Researcher: A valine on one of the target's helices is surrounded by four aromatic side chains of the starting antibody Fv. The target is ABC-three component system middle component 6, from Pseudomonadota.

Target sequence: MLLPREQSPWNCGYYLGAMALQALSQAPASKLDLPSLQDQMSLLTKRPISPTQVVAAAAWLYLIDAVRLDETGALQKCN

Starting design: VH: QVQLVESGAEVKKPGSSVKVSCKASGGLFPFSFFSWVRQAPGRGLEWMGRFIAYYGTANYAQNFPGRVTITADKSTSTVYMELRSLTSDDTAVYYCARWDGETLEEVWGQGTMVTVSS VL: AIRMTQSPSTLSASVGDRVTITCRASQTIKNYLAWYQQKPGKAPKLLIYDASILQSGVPSRFSGSGSGTEFTLTISSLQPDDFATYYCQQDNFWSVSTFGQGTRLEIK

Folding the sequences together gives this model.
């Protein structure tokens, strides 16, 4: 459960997934497109989030049914 | 196992068009990015454009103005690149490459040779 | 479009050498830079992404550094398998991308 002290927490897959969910929860209608999600995750973690990191986090959340993809290309948190 | 399968080699006449396909297996298509990169014999890599499956749209390099169209068929996980108004300068190997958020791997096709000659 | 300039264009080196290839962007690209290796007749192979992150399966003798406009690829101890052409690429996923012109690494 605890993150290793010698590793950056933003390197952990579950940490990035949790930050993505938090960013979505704070957004209007719990919905963000991926570039906006990248920006919001960077604000929440106070570190630059790469495109690789945001897409990987979003894909994982999608696979576990935590989010869905709408027709406009926005990612939305599932209830 | 993740693979990209490109369509076969083509010989074309100047002024015609070519459409190369790139079929992906594996990965998660909505979170995939498909790039088209060409390489003329003895030359460097030239980025042509990218299909962003998340948006269902493409971005294009400016040095092919109006000549390139990249499309996809989501049901078959296949991306297409069409290059119009061919000249002999378009003779090259055309690669597709895919990165996707599930596998976290970048995979390349083996390339499609397009030869433009009269 | 963002221009990517590699140097040198050709580099001659011996097995065991430490080699460095540089890539300069015409404007800041943050750390959105990839390095590729290509051997004759083969598709390019991704080595490094996000300027410094080693792709899975790539030997640890490869490393990348830099941010903003200047980037380097380093091979700490050159092996026979490393003689190839190397390309940098700027790519932020959401917009257009460009490759550098390439650096050919030859056996001395």
């Amino acid at each position: 459960m605890l993150l290793p002290r010698e590793q950056s927490p933003w390197n952990c897959g579950y940490y990035l997934g949790a930050m993505a969910l938090q960013a979505l929860s704070q957004a209007p209608a719990s919905k963000l497109d991926l570039p906006s999600l990248q920006d919001q995750m960077s604000l929440l973690t106070k570190r630059p989030i790469s495109p690789t990191q945001v897409v990987a986090a979003a894909a994982w959340l999608y696979l576990i049914d935590a989010v869905r993809l709408d027709e406009t290309g926005a990612l939305q948190k599932c209830n | 196992q993740v693979q990209l399968v490109e369509s076969g080699a083509e010989v074309k006449k100047p002024g015609s068009s070519v459409k190369v396909s790139c079929k992906a297996s594996g990965g998660l298509f909505p979170f995939s990015f498909f790039s088209w990169v060409r390489q003329a014999p003895g030359r460097g890599l030239e980025w042509m454009g990218r299909f962003i499956a998340y948006y269902g749209t493409a971005n294009y390099a400016q040095n092919f103005p109006g000549r390139v169209t990249i499309t996809a068929d989501k049901s078959t996980s296949t991306v297409y690149m069409e290059l119009r108004s061919l000249t002999s300068d378009d003779t090259a190997v055309y690669y597709c490459a895919r990165w996707d958020g599930e596998t976290l791997e970048e995979v390349w096709g083996q390339g499609t040779m397009v030869t433009v000659s009269s | 479009a963002i221009r990517m300039t590699q140097s040198p264009s050709t580099l001659s080196a011996s097995v065991g050498d430490r080699v460095t290839i540089t890539c300069r962007a015409s404007q800041t690209i943050k750390n959105y830079l990839a390095w590729y290796q290509q051997k004759p007749g083969k598709a390019p192979k991704l080595l490094i992404y996000d300027a410094s992150i080693l792709q899975s399966g790539v030997p640890s003798r490869f490393s990348g550094s830099g941010s903003g406009t200047e980037f380097t690829l380093t091979i700490s101890s050159l092996q026979p398998d490393d003689f190839a052409t190397y390309y940098c690429q700027q790519d932020n996923f959401w917009s257009v991308s460009t490759f550098g012109q390439g650096t050919r690494l030859e056996i001395k």

Modeller: That is Val55. The structures and all verdicts on binding here come from computation, with nothing measured. H: and L: mark the heavy and light chains, each numbered sequentially, and unprefixed residues belong to the target.

Researcher: What does H:E102F in CDR-H3 do?

Modeller: It scores level with the starting design, which stays. Glutamate and phenylalanine both lie against Leu63, so trading the charge for a ring adds no new partner.

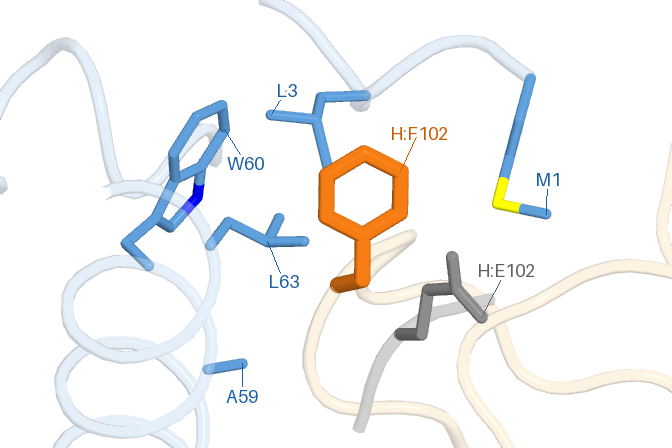
H:E102F near Ala59, Trp60 and Leu63, with the old side chain gray, the new one orange and target residues blue. Here and below, any dashes link polar atoms that lie close in one sampled model; a bond that most other predictions lack is treated as absent in the text.

Researcher: And H:P30R, H:F31R and H:F33L in CDR-H1, with H:Y55F in CDR-H2?

Modeller: That mutant scores far below the start, with no reliable pose. H:Phe31 normally sits among Leu34, Val55, Ala58, Ala59, Tyr62 and Leu75. Arginine seems ill suited to so nonpolar a patch, but four simultaneous mutations obscure the cause.

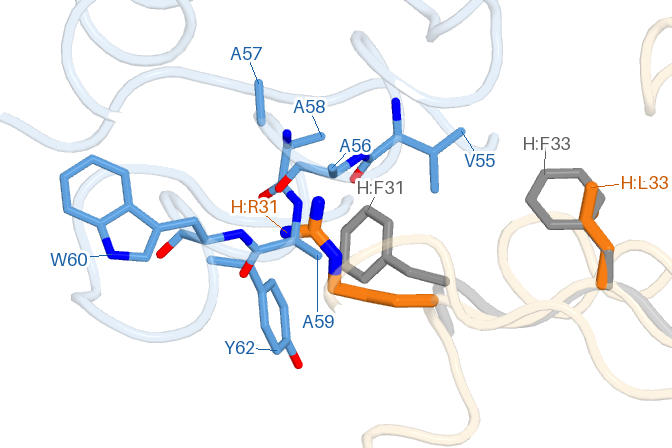
H:F31R and H:F33L, overlaid on the earlier pose near Val55, Ala59 and Tyr62.

Researcher: What about H:G101W in CDR-H3?

Modeller: It falls far below the start, and its placement is uncertain. The glycine only grazes Val55, Ala56 and Ala59, so the loop may pass too near that helix to fit a tryptophan.

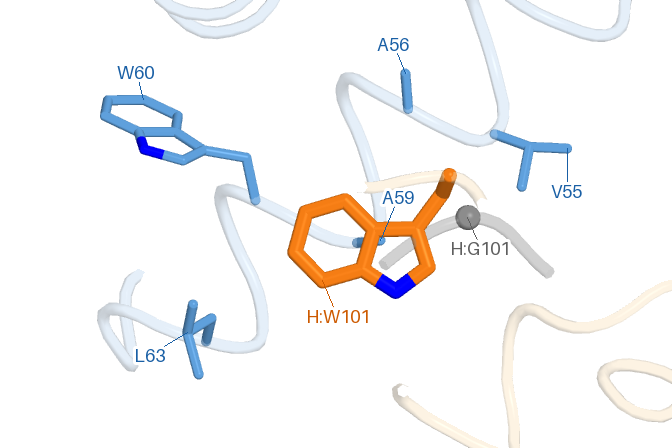
H:G101W beside Val55, Ala56 and Ala59.

Researcher: Suppose H:L28M, H:F31Y, H:Y54K and L:Y32R come together?

Modeller: The combination scores far below the start and gives no dependable complex. It alters two hydrogen-bonding tyrosines: H:Tyr54 in CDR-H2, which reaches the backbone of Gly73 and Leu75, and L:Tyr32 in CDR-L1, which reaches Gln38. It also adds a hydroxyl to the nonpolar patch. No single mutation can be blamed.

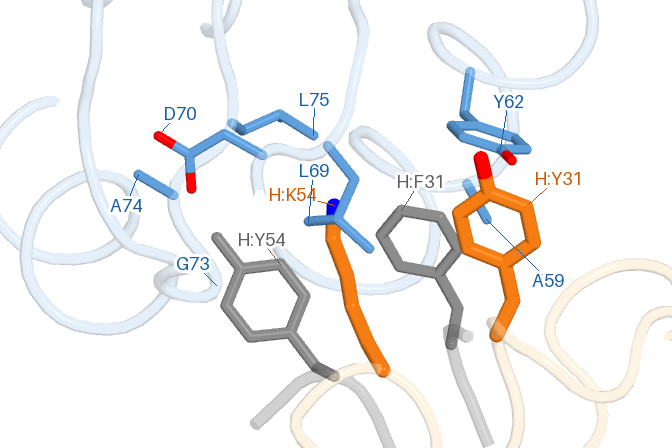
H:F31Y and H:Y54K, overlaid on the earlier pose near Tyr62, Leu69 and Gly73.

Researcher: How about H:F31V, H:F33Y, L:Y32F and L:Y49H?

Modeller: Again far below the start, without a trustworthy pose. Valine has less reach than H:Phe31, and phenylalanine cannot make L:Tyr32's bond to Gln38. The rings touching Val55 and Thr52, H:Phe33 and framework L:Tyr49, change too. Any of these could contribute.

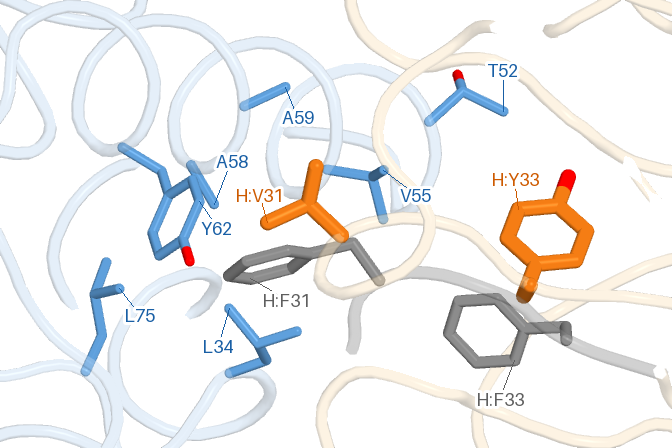
H:F31V and H:F33Y near Leu34, Val55 and Tyr62.

Researcher: What does H:L28M do alone?

Modeller: It scores about even with the start, which is kept. The CDR-H1 leucine rests on Ala59, Tyr62 and Leu63, whereas methionine finds no lasting contact. Those contacts therefore look dispensable.

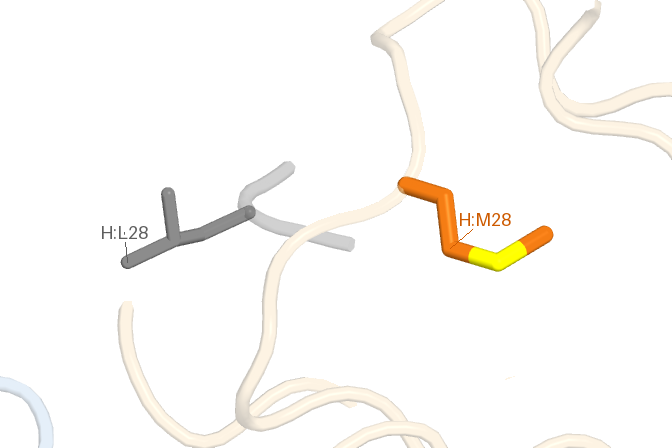
H:L28M, with the old binder overlaid on the new pose and no target residue close enough to draw.

Researcher: And H:F31L?

Modeller: This one scores below the start. Leucine keeps Ala59 and picks up Leu69, but loses the rest of the ring's patch. Being hydrophobic is apparently insufficient without the breadth of a ring.

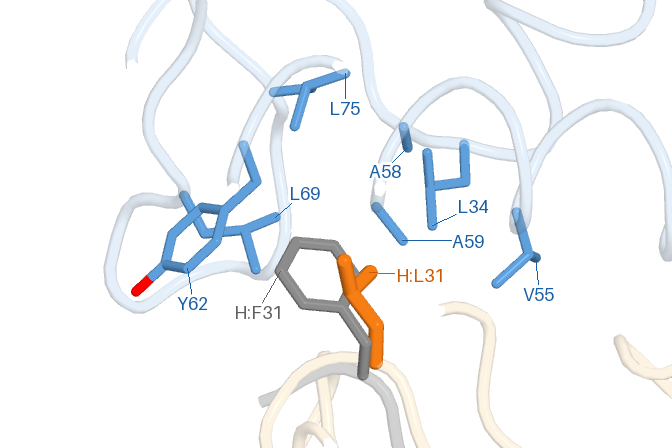
H:F31L among Leu34, Val55, Ala59, Tyr62 and Leu69.

Researcher: Where does H:G101A land?

Modeller: Below the start. The methyl group meets Val55, but H:Leu104 leaves Ala56, H:Tyr54 leaves Ala74, and L:Tyr32 loses its bond to Gln38. Even a small side chain seems to nudge the antibody out of position.

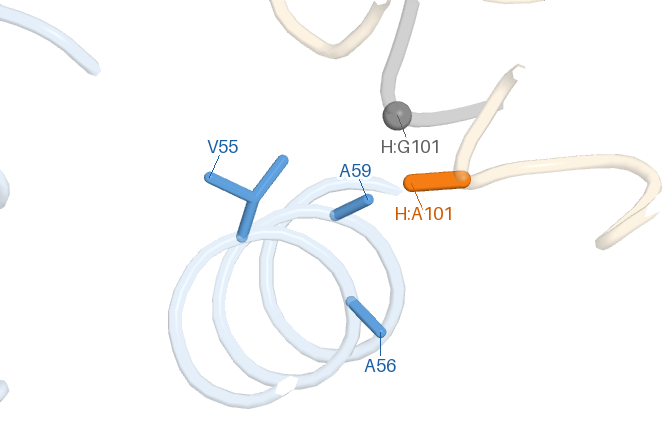
H:G101A facing Val55, Ala56 and Ala59.

Researcher: What happens with H:Y54F?

Modeller: It scores above the start and becomes the best design so far. The ring stays on Leu34 and Leu69, while giving up its packing on Gly73 and Ala74 and both backbone hydrogen bonds. Perhaps those bonds did not repay the cost of burying a hydroxyl, though the contacts alone don't explain the gain.

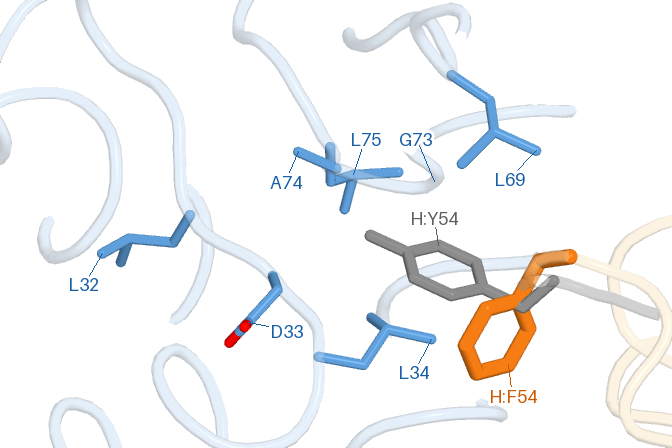
H:Y54F near Leu34, Leu69, Gly73 and Leu75.

Researcher: And adding H:Y55K next door?

Modeller: That scores above the H:Y54F design and is carried forward. The tyrosine, by now lying against Gly73, gives way to a lysine that just brushes Thr72, and H:Phe31 gains Leu69. A flexible polar residue at the rim may let the central ring settle better.

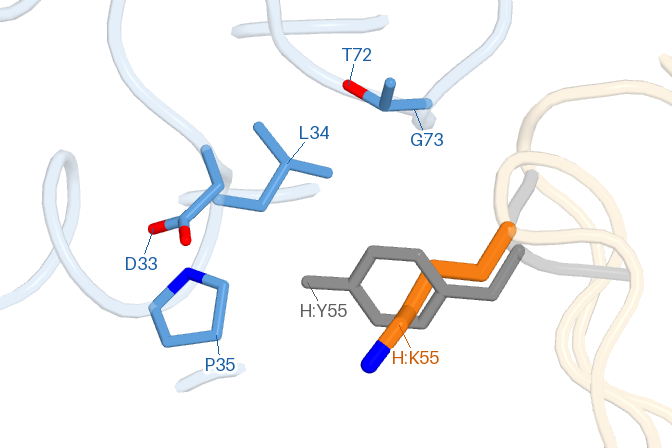
H:Y55K near Asp33, Thr72 and Gly73.

Researcher: What about H:F34I, H:E102Y, H:E105S and L:F93L?

Modeller: Together they score above the best design so far, so all four are kept. H:Tyr102 still touches Leu63, and L:Leu93 in CDR-L3 holds Pro51 but releases Thr52. H:34 and H:105 have no stable target contact before or after. Meanwhile H:Pro30 gains Tyr62, H:Phe31 regains Leu34, and H:Leu28 comes away. CDR-H1 seems to shift, but the credit cannot be divided.

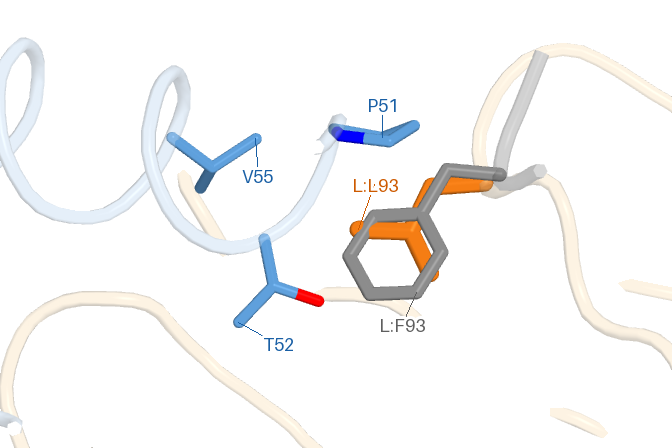
L:F93L beside Pro51, Thr52 and Val55.

Researcher: How does H:G101N fare on that background?

Modeller: It scores below the best design so far. Asparagine reaches Ala59, but H:Trp99 loses Val55 and H:Leu104 loses Ala56. As with alanine and tryptophan, the likely trouble is lack of room.

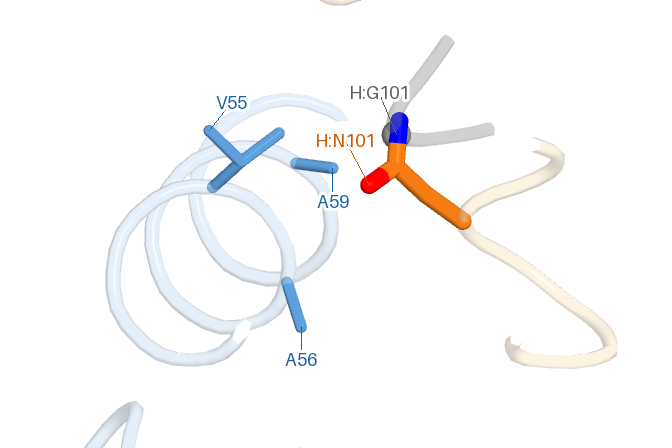
H:G101N next to Val55, Ala56 and Ala59.

Researcher: And H:A53G in CDR-H2?

Modeller: It scores much the same as the best design so far and is not adopted. Neither residue holds on to the target. H:Leu28 recovers Ala59 and Tyr62 while H:Phe31 loses Leu34, changes that may offset each other.

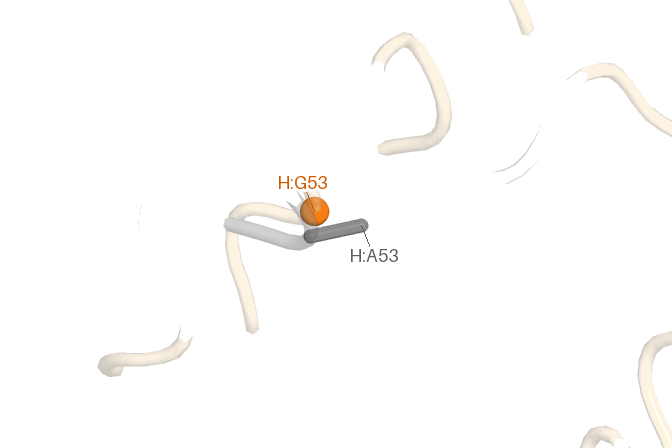
H:A53G, with no target residue close enough to draw.

Researcher: What does L:W94V in CDR-L3 do?

Modeller: It drops far below the best design so far. Tryptophan spans Leu34, Pro35, Pro51, Val54 and Val55, and hydrogen-bonds to Gln38. Valine, short and without a side-chain donor, keeps none of this, and H:Phe31 also slips off Leu34.

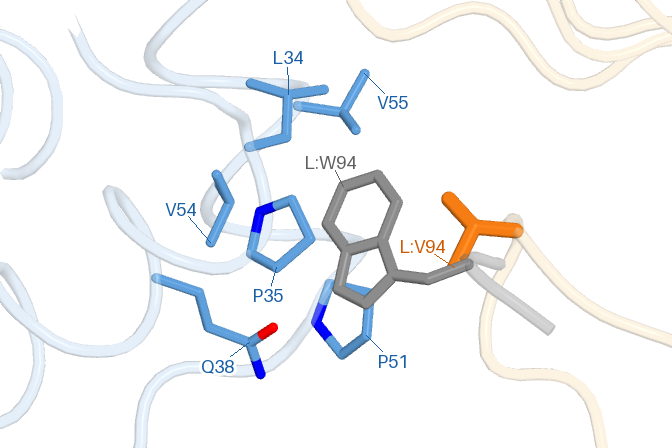
L:W94V among Leu34, Pro35, Gln38, Pro51 and Val55.

Researcher: And L:W94L?

Modeller: That scores below the best design so far, by less than valine. Leucine retains only Pro35, and H:Phe31 again loses Leu34. The extra length may help, but it replaces neither the indole's surface nor its hydrogen bond.

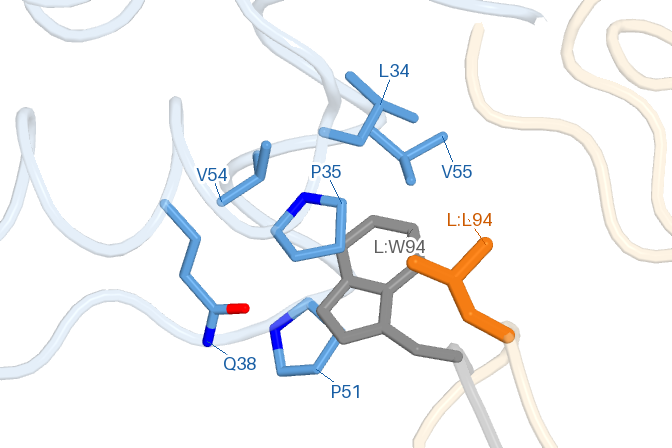
L:W94L near Pro35, Gln38, Pro51 and Val54.

Researcher: What about H:F31A, H:K55N, L:Y32Q and L:W94I?

Modeller: The mutant scores far below the best design so far, with no credible pose. It removes the two broadest contacts, H:Phe31 and L:Trp94, along with L:Tyr32's ring against Ser50 and Pro51. That fits the single mutants at H:31 and L:94, though each share is unknown.

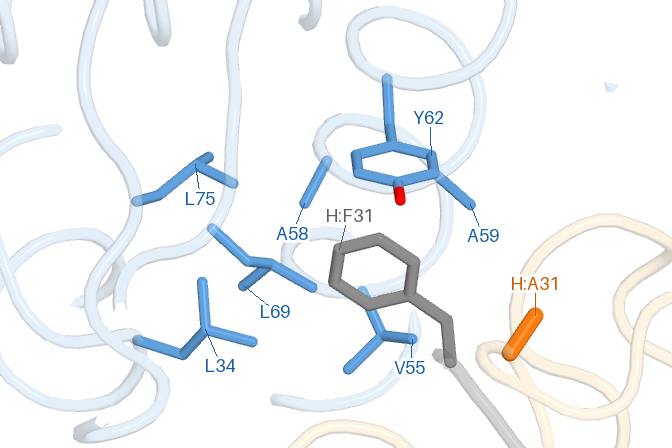
H:F31A, overlaid on the earlier pose near Leu34, Val55 and Tyr62.

Researcher: Which design is best overall?

Modeller: The one combining H:F34I, H:Y54F, H:Y55K, H:E102Y, H:E105S and L:F93L. It scores far above the start, and its interface is predicted with confidence.

Final design: VH: QVQLVESGAEVKKPGSSVKVSCKASGGLFPFSFISWVRQAPGRGLEWMGRFIAFKGTANYAQNFPGRVTITADKSTSTVYMELRSLTSDDTAVYYCARWDGYTLSEVWGQGTMVTVSS VL: AIRMTQSPSTLSASVGDRVTITCRASQTIKNYLAWYQQKPGKAPKLLIYDASILQSGVPSRFSGSGSGTEFTLTISSLQPDDFATYYCQQDNLWSVSTFGQGTRLEIK

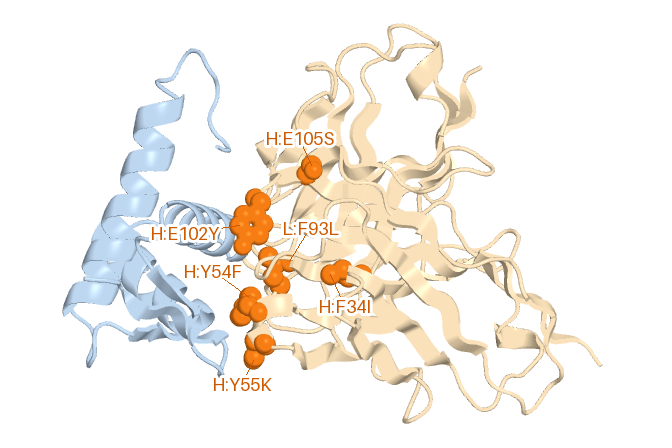
The final complex, with the target pale blue, the binder pale orange and side chains that differ from the start as orange spheres.

Researcher: So what does this target want from a binder?

Modeller: The predictions favor two broad aromatics around Val55 and Leu34: phenylalanine at H:31, reaching across to Tyr62, and tryptophan at L:94, which also bonds to Gln38. They favor glycine at H:101, close against the helix, phenylalanine over tyrosine at H:54, and lysine over tyrosine at H:55.

In the model, H:Phe33, H:Trp99, H:Leu104 and L:Tyr49 add packing, while L:Tyr32 and L:Asp50 hydrogen-bond to Gln38 and Ser50, although none of these is changed on its own. H:28, H:53 and H:102 tolerate the substitutions tried. The changes to avoid, by these predictions, are smaller aliphatic residues at H:31 or L:94 and added bulk at H:101.